Design review of a minibinder against a SiaC family protein

The surface under review is a largely helical face of a SiaC family regulatory phosphoprotein domain-containing protein from a Bacteroidota bacterium, with nonpolar, polar and charged side chains lying close together. The target sequence may be a single domain of that protein, and the binder is a 67-residue minibinder. All structures and outcomes here are computed rather than measured, with effects on binding judged from predicted complexes.

Target sequence: MNVLKIDSTDDSPSIYLDAENLVFKIHGVSIPENANATFLPVIEWIDNYCNDIDTLKCEFFFQYLSSSTHTVLFHLLQKLEDLYKKGKNYSILWCYEKPDEDMLKTGINFSGILDIPFEFEPKD

Starting binder: MEILDEFREYLPEADEESAKKYVLFLLALGREEAGGSEEEFREYRRIIVEILEENGFDIDNFSFIYQ

Computed backbone of the complex, before any changes:
Amino acid sequence: MNVLKIDSTDDSPSIYLDAENLVFKIHGVSIPENANATFLPVIEWIDNYCNDIDTLKCEFFFQYLSSSTHTVLFHLLQKLEDLYKKGKNYSILWCYEKPDEDMLKTGINFSGILDIPFEFEPKD
Amino acid sequence: MEILDEFREYLPEADEESAKKYVLFLLALGREEAGGSEEEFREYRRIIVEILEENGFDIDNFSFIYQ
């Protein structure tokens, strides 16, 4: 199925990925006991569908990220970067709450390391 | 250091470009987690170099670790 929709919990983000409508949104708090397990469905979705998707704006909006989520997210972003380097029109939309300077810094750090283009969007 | 354990698991399948990006990520994260301790950060960097060498990477291509 080309749609992945997972509701948020107190410890994990909402995930809404739709290959036909070109939707990629991961929003919320990520402090799961097992970050790899939490994001595995996203990794599998990318592996199964993104080779056939030529344009995608990947939206991330986190209020909190655990240390283990930082690592999993870095790997996820590298997979998207690989697709970008193959010539796909892929980009990252890094949303953050306006007063959340740490989350903005996190996005800026990723952007400085990775070649995939980042856009930054403060939220009120 | 669970972050470095994940690095060890990643490197066997990484090319040099990907490894460089991962090291940059680890340096940024490790600087924050060391809490300003130069001794802890120096040991952290030493372990990163050790892991790279164990996986056959040419450390001369990672000189930015010591800058």
């Amino acid at each position: 199925m080309n749609v992945l929709k997972i509701d948020s919990t107190d410890d994990s983000p909402s995930i809404y990925l739709d290959a036909e409508n070109l939707v990629f949104k991961i929003h919320g708090v990520s402090i799961p006991e097992n970050a790899n397990a939490t994001f595995l469905p996203v990794i599998e979705w990318i592996d199964n569908y993104c080779n056939d998707i030529d344009t995608l704006k990947c939206e991330f909006f986190f209020q909190y990220l655990s240390s283990s989520t930082h690592t999993v997210l870095f790997h996820l972003l590298q997979k998207l970067e690989d697709l970008y380097k193959k010539g796909k029109n892929y980009s990252i939309l890094w949303c953050y709450e306006k007063p959340d300077e740490d989350m903005l810094k996190t996005g800026i750090n990723f952007s400085g390391i990775l070649d995939i283009p980042f856009e930054f969007e403060p939220k009120d | 250091m669970e972050i470095l354990d994940e690095f060890r698991e990643y490197l066997p399948e990484a090319d040099e470009e990907s490894a460089k990006k991962y090291v940059l990520f680890l340096l940024a994260l490790g600087r924050e987690e060391a809490g300003g301790s130069e001794e802890e950060f120096r040991e952290y960097r030493r372990i990163i170099v050790e892991i790279l060498e164990e996986n056959g990477f040419d450390i001369d291509n990672f000189s930015f670790i010591y800058q």

Each mutant is built on, and compared with, the parent sequence, meaning the best design up to that point. The first parent is the starting binder, which the predictions cannot place reliably on the target.

1. Glu6→Asn/Glu17→Tyr removes an acidic side chain from each of the binder's first two helices. Neither glutamate has a known partner, since the parent's placement is uncertain. Once the mutations are made, the binder is predicted to grip the target more loosely than the parent does. The mutant has no dependable binding mode either, so contacts cannot explain the loss or assign it to one mutation. Both are dropped.

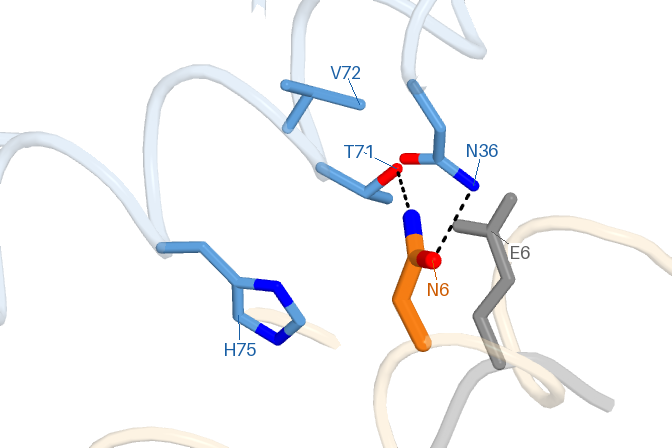
Glu6→Asn near target Asn36, Thr71, Val72 and His75, with the old side chain in gray, the new one in orange and the target's residues in blue. Dashes in these pictures mark polar contacts in a single prediction; the text follows the consensus of the predictions, so the two can differ.

2. Leu24→Arg puts a long, positive side chain in place of a hydrophobic one in binder helix 2, where the leucine's contacts are still undefined. Taken alone, this mutant may well bind about as tightly as the parent, according to the prediction. Its position on the target remains unsettled, so the tie says little about what the site prefers. The parent stays.

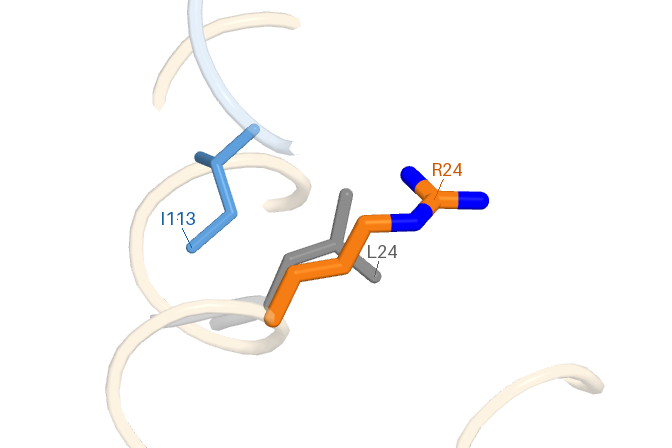
Leu24→Arg beside target Ile113.

3. Glu17→Lys/Ser18→Asp reverses one charge and adds another at adjacent positions in helix 2. Neither original residue can yet be assigned a target contact. When the pair is introduced, predicted binding is weakened. No reliable complex emerges to show why, and the pair is not kept.

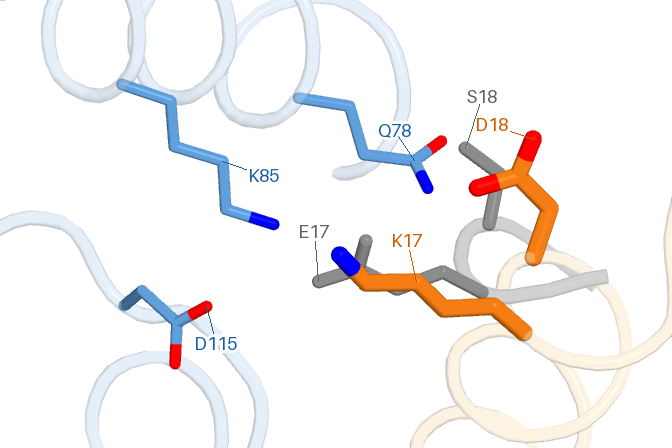
Glu17→Lys/Ser18→Asp with target Gln78, Lys85 and Asp115.

4. Glu17→Lys now appears by itself, in the same unplaced parent. It is likely a setback for predicted binding. The charge reversal is therefore unfavorable without help from Asp18, whose own effect remains unknown. Every mutant so far that replaces Glu17 has lost ground, hinting that the acid is useful, though there are no trustworthy contacts to confirm it. Glu17 stays.

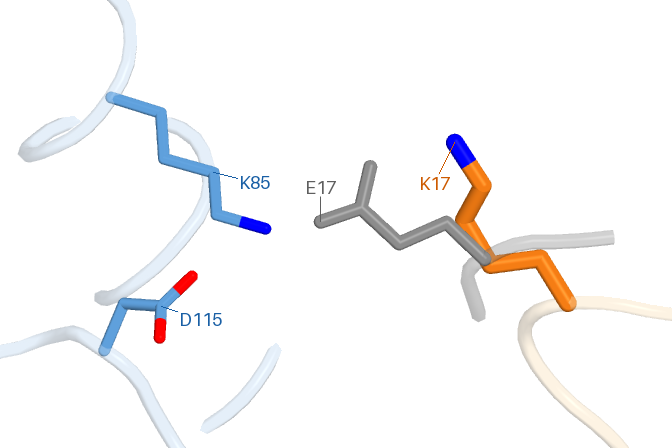
Glu17→Lys with target Lys85 and Asp115.

5. Ala28→Phe/Ala34→Tyr replaces two small side chains in helix 2, neither with established contacts, by aromatic rings. With both in place, the binder is expected to grip more tightly than the parent does. It also settles into a definite position, with Phe28 lying against target Lys105 and Asn109 and Tyr34 making no consistent contact. A ring can cover the hydrocarbon stretch of a lysine in a way that alanine cannot, which makes Phe28 the more plausible contributor, but the two are not tested apart. Both enter the parent sequence.

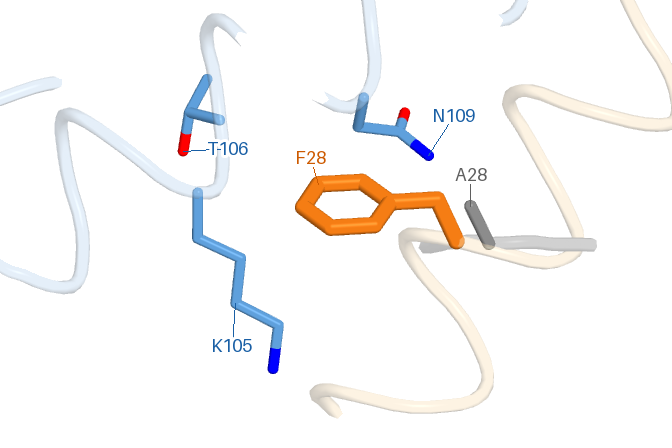
Ala28→Phe with target Lys105, Thr106 and Asn109.

6. Tyr22→Ala cuts back to a methyl group a helix 2 side chain that rests against target Phe74 and His75. On its own, the mutant is predicted to bind far less tightly than the parent. It also loses its defined place on the target. The likely reason is that the tyrosine ring covers these two target rings and helps fix the helix over them, while alanine is too short to reach. Tyr22 is retained.

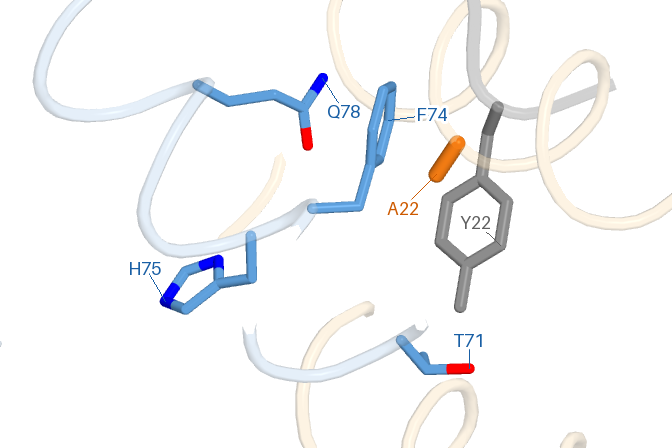
Tyr22→Ala with target Thr71, Phe74, His75 and Gln78.

7. Phe25→Leu trades an aromatic side chain for a smaller aliphatic one in the middle of helix 2, where the ring meets target His70, Thr71, Phe74 and Phe110. When it is introduced, modelled binding is improved. Leu25 keeps Thr71, Phe74 and Phe110, while elsewhere binder Lys21 now reaches Phe74 and binder Tyr22 reaches Thr71. Leucine probably satisfies this hydrophobic patch with less bulk, letting its neighbors sit closer to the target. The mutation is carried forward.

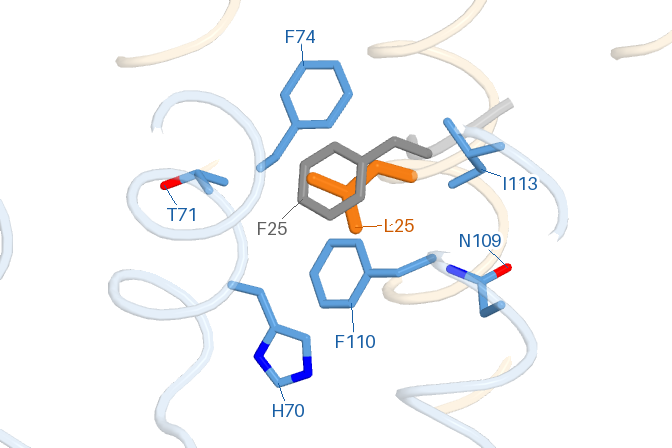
Phe25→Leu among target His70, Thr71, Phe74, Asn109, Phe110 and Ile113.

8. Ser18→Gln/Leu25→Arg lengthens a residue that only grazes target Phe74 and Gln78, and puts a charge on the one that contacts Thr71, Phe74 and Phe110. The pair is likely a large setback for predicted binding. The mutant can no longer be placed with confidence. Arg25 is the natural suspect, since burying a bulky charged group against phenylalanines costs it its surrounding water, but a contribution from Gln18 cannot be excluded. Neither is kept.

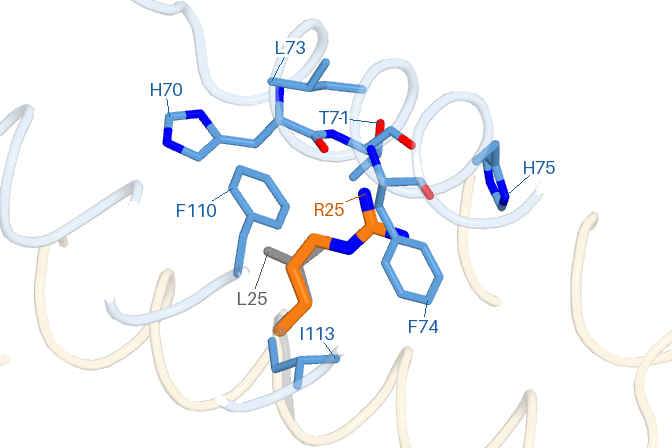
Leu25→Arg, laid onto the earlier design's pose, with target His70, Thr71, Leu73, Phe74, His75, Phe110 and Ile113.

9. Tyr22→Leu/Leu24→Met changes two helix 2 residues while keeping both hydrophobic. Tyr22 touches target Thr71, Phe74 and His75, and Leu24 touches Ile113. Once the changes are made, the computed grip is much looser than the parent's. Met24 still meets Ile113, but Leu22 holds only Phe74, and binder Leu25 loses Thr71. Binder Glu6 also shifts, giving up its hydrogen bond to Thr71 for one to target Asn36 while resting against Ser68 and Thr71. The pattern suggests that leucine cannot replace the broad, flat ring at position 22, although Met24 is not tested separately. The parent is unchanged.

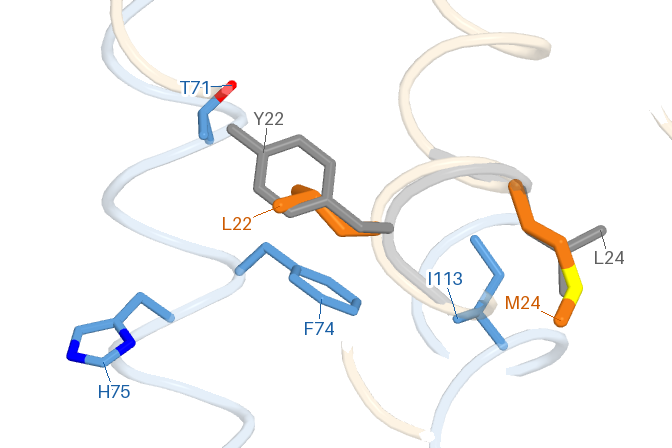
Tyr22→Leu/Leu24→Met with target Thr71, Phe74, His75 and Ile113.

10. Phe28→Asp/Leu29→Phe puts a short acid where the ring lies across target Lys105, Thr106 and Asn109, and a ring where the leucine meets His70. Taken together, these mutations are predicted to leave binding much weaker than the parent's. No dependable complex remains. Aspartate might look like a partner for Lys105, but it offers little of phenylalanine's covering surface, and Phe29 could also crowd His70. The two explanations cannot be separated, and the mutant is set aside.

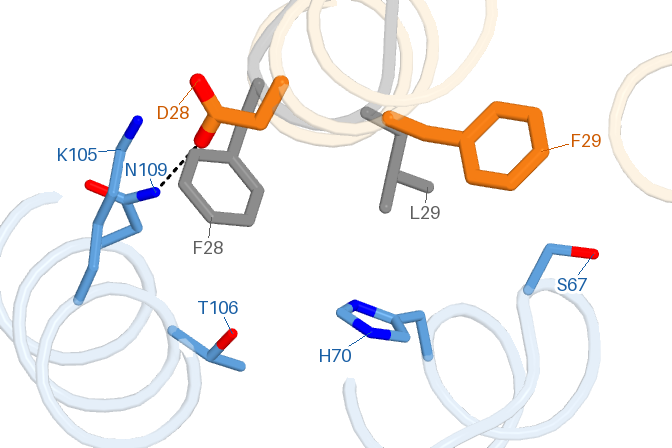
Phe28→Asp/Leu29→Phe with target Ser67, His70, Lys105, Thr106 and Asn109.

11. Tyr22→Ala returns, this time in the parent carrying Leu25, where the tyrosine contacts target Thr71 as well as Phe74 and His75. When it is introduced, predicted binding is greatly weakened. The binder's position again becomes uncertain. With the same result in two backgrounds, Tyr22 looks like an anchor whose loss the better fit at position 25 cannot offset. It stays.

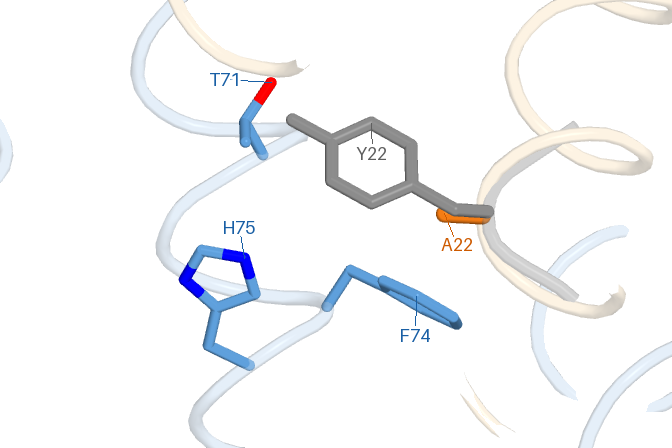
Tyr22→Ala with target Thr71, Phe74 and His75.

12. Leu24→Lys adds a charge to the helix 2 position that leans on target Ile113. For predicted binding, it is likely a wash. Lys24 keeps the Ile113 contact, and binder Ile3 picks up one with Thr71. Position 24 probably lies at the rim of the interface, where the lysine's hydrocarbon chain can stand in for leucine while its charged tip stays in water. That would also fit the earlier tie with arginine. The parent keeps Leu24.

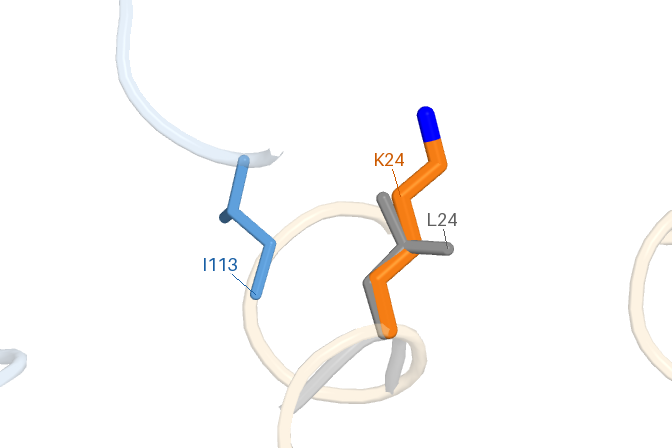
Leu24→Lys beside target Ile113.

13. Met1→Ser changes the binder's first residue, which lies in a loop and has no lasting contact with the target. Once it is made, the binder is predicted to grip more tightly than the parent does. Ser1 stays clear of the target too, so the contacts do not explain the gain. The mutation joins the parent sequence.

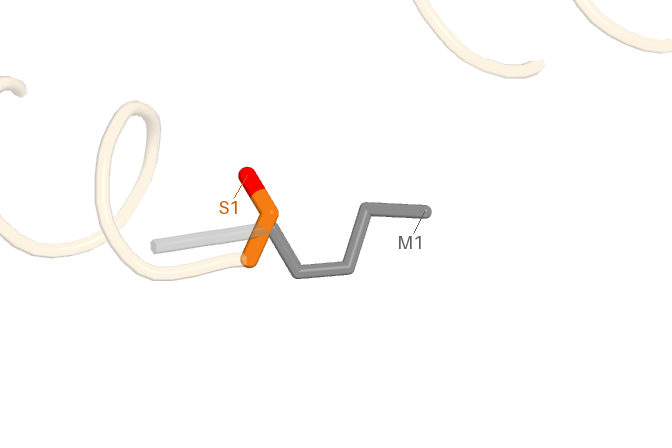
Met1→Ser, with no target residue close enough to be drawn.

14. Leu25→Ile keeps the size of the side chain that contacts target Thr71, Phe74 and Phe110, but moves its branch point next to the backbone. Taken alone, this mutant may well bind less tightly than the parent, as modelled. Ile25 keeps both phenylalanines and gains Ile113, but loses Thr71. Shape seems to matter here as well as hydrophobicity, with leucine fitting better than either its isomer or the larger phenylalanine. Isoleucine is also somewhat less favorable in a helix. Leu25 remains.

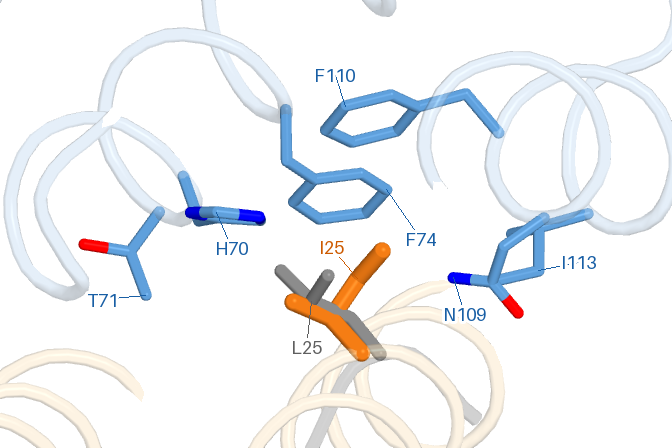
Leu25→Ile among target His70, Thr71, Phe74, Asn109, Phe110 and Ile113.

15. Ser18→Tyr/Glu32→Lys alters both ends of helix 2. Ser18 only brushes target Gln78, while Glu32 forms a salt bridge with Lys105 but also sits near the like charge of Asp102. When the pair is introduced, computed binding is improved. Tyr18 lies against Phe74, His75 and Gln78 and hydrogen-bonds to His75. Lys32 has only glancing contact with His70 and Thr106, so both the salt bridge and the repulsion are gone. The tyrosine probably helps by covering surface that serine left open, though the charge reversal may share the credit. Both are carried forward.

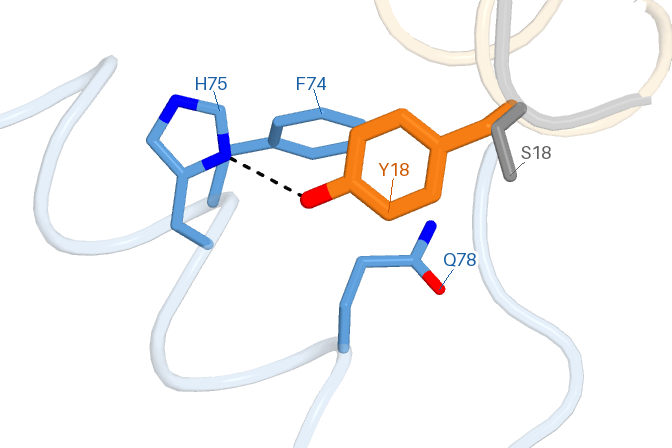
Ser18→Tyr with target Phe74, His75 and Gln78.

16. Tyr10→Phe/Glu13→Asn removes a hydroxyl and a charge from helix 1. Tyr10 rests against target His75, and Glu13 has no regular partner on the target. The pair is likely an improvement in predicted binding. Phe10 keeps the His75 contact, Asn13 stays off the target, and binder Lys21 loses a salt bridge with target Asp115. The hydroxyl appears dispensable, but these contacts do not account for the gain or single out either mutation. Both pass into the parent sequence.

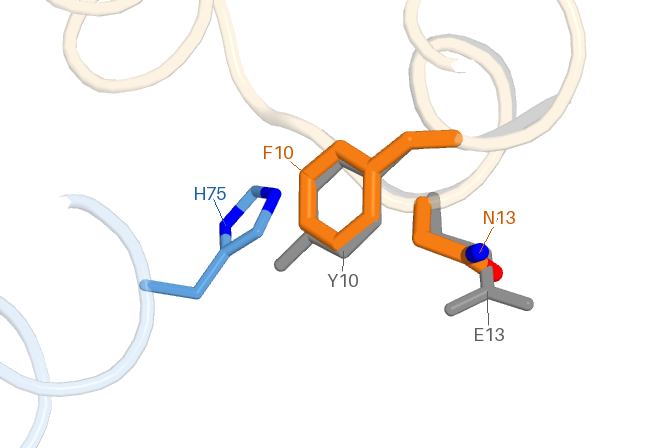
Tyr10→Phe/Glu13→Asn with target His75.

17. Tyr18→Asn puts a short amide in place of the ring that contacts target Phe74, His75 and Gln78 and hydrogen-bonds to His75. Once it is made, the binder is expected to grip far more loosely than the parent does. Asn18 makes a hydrogen bond to Gln78 but retains none of the packing. An exposed hydrogen bond, competing with water, is probably poor compensation for a ring laid across this surface. Because the mutation is made alone, it gives direct support to the value of Tyr18, which stays.

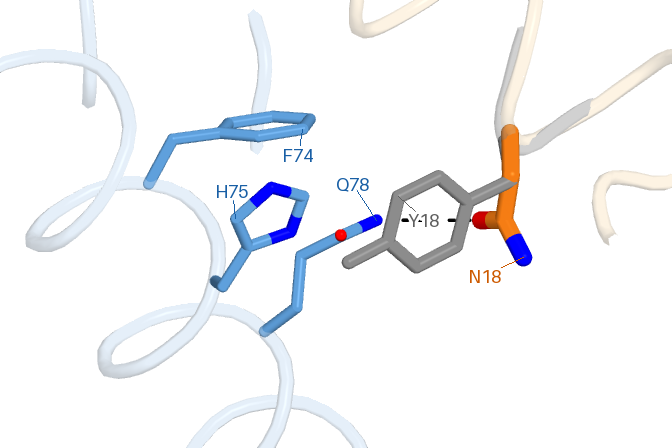
Tyr18→Asn with target Phe74, His75 and Gln78.

18. Phe28→Gln/Lys32→Ile replaces the ring over target Lys105, Thr106 and Asn109 with a polar chain, and the lysine that skims His70 and Thr106 with a hydrophobic residue. Taken as a pair, the mutations may well give weaker binding than the parent's in the modelled complex. Gln28 touches Asn109 and Ile113 but leaves Lys105 and Thr106, Ile32 makes no persistent contact, and binder Lys21 regains its salt bridge with Asp115. Lost coverage at position 28 is a plausible cause, consistent with the Asp28 mutant, though neither mutant isolates it. The pair is not kept.

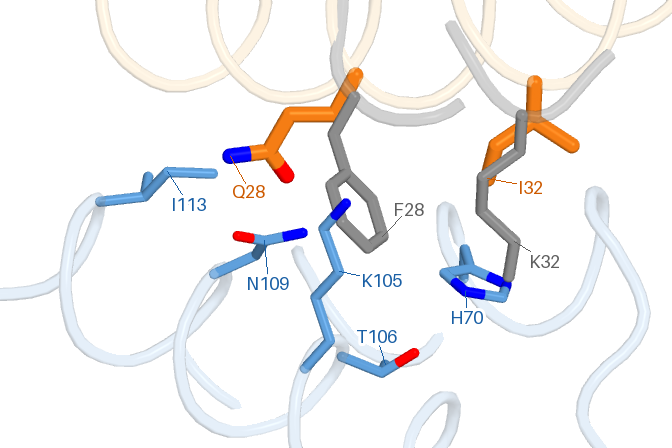
Phe28→Gln/Lys32→Ile with target His70, Lys105, Thr106, Asn109 and Ile113.

The best design overall is mutant 16, which differs from the start by Met1→Ser/Tyr10→Phe/Glu13→Asn/Ser18→Tyr/Phe25→Leu/Ala28→Phe/Glu32→Lys/Ala34→Tyr. It is predicted to bind far better than the starting binder, and its modelled interface is well defined.

Final binder: SEILDEFREFLPNADEEYAKKYVLLLLFLGRKEYGGSEEEFREYRRIIVEILEENGFDIDNFSFIYQ

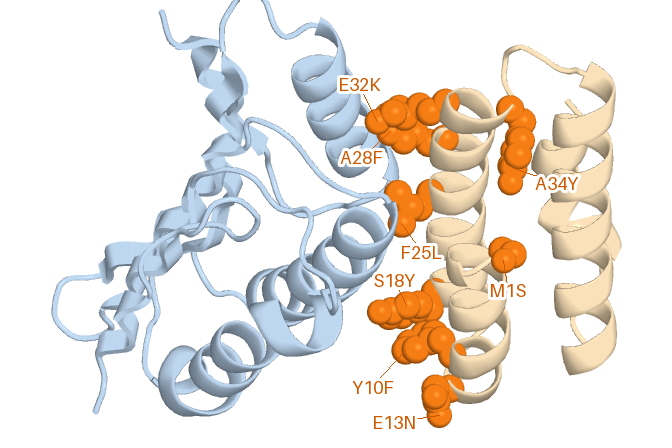
The whole final complex, with the target in pale blue, the binder in pale orange and the side chains that differ from the start as orange spheres.

On this target, the predictions favor a helix that lays aromatic and aliphatic side chains across the patch around Phe74, His75 and Phe110. Binder positions 18 and 22 do best with tyrosine, both covering Phe74 and His75, with Tyr18 also reaching Gln78 and hydrogen-bonding to His75. Position 25 favors leucine, set among target His70, Thr71, Phe74 and Phe110. Position 28 appears to want a ring over target Lys105, Thr106 and Asn109, though that evidence comes only from paired mutations.

Around this core, binder Leu29 meets target His70, and helix 1 adds Ile3 against Ser67, a hydrogen bond from Glu6 to Thr71, and Phe10 against His75. Binder Lys21 lies along target Phe74 and Ile113 and pairs with Glu81, while binder Glu17 pairs with target Lys85, which may explain why lysine at 17 fares poorly. Each also has a like charge nearby, Lys85 for Lys21 and Asp115 for Glu17. Position 24, beside target Ile113, accepts either leucine or lysine.

The predictions argue against shrinking the rings at 18 and 22, using isoleucine or phenylalanine at 25, and reversing the charge at 17. Less directly, they disfavor a charge at 25 and a polar or acidic side chain at 28. The gains that came with Ser1, Asn13 and Tyr34 have no explanation in those residues' contacts, so they offer little guidance for a different scaffold.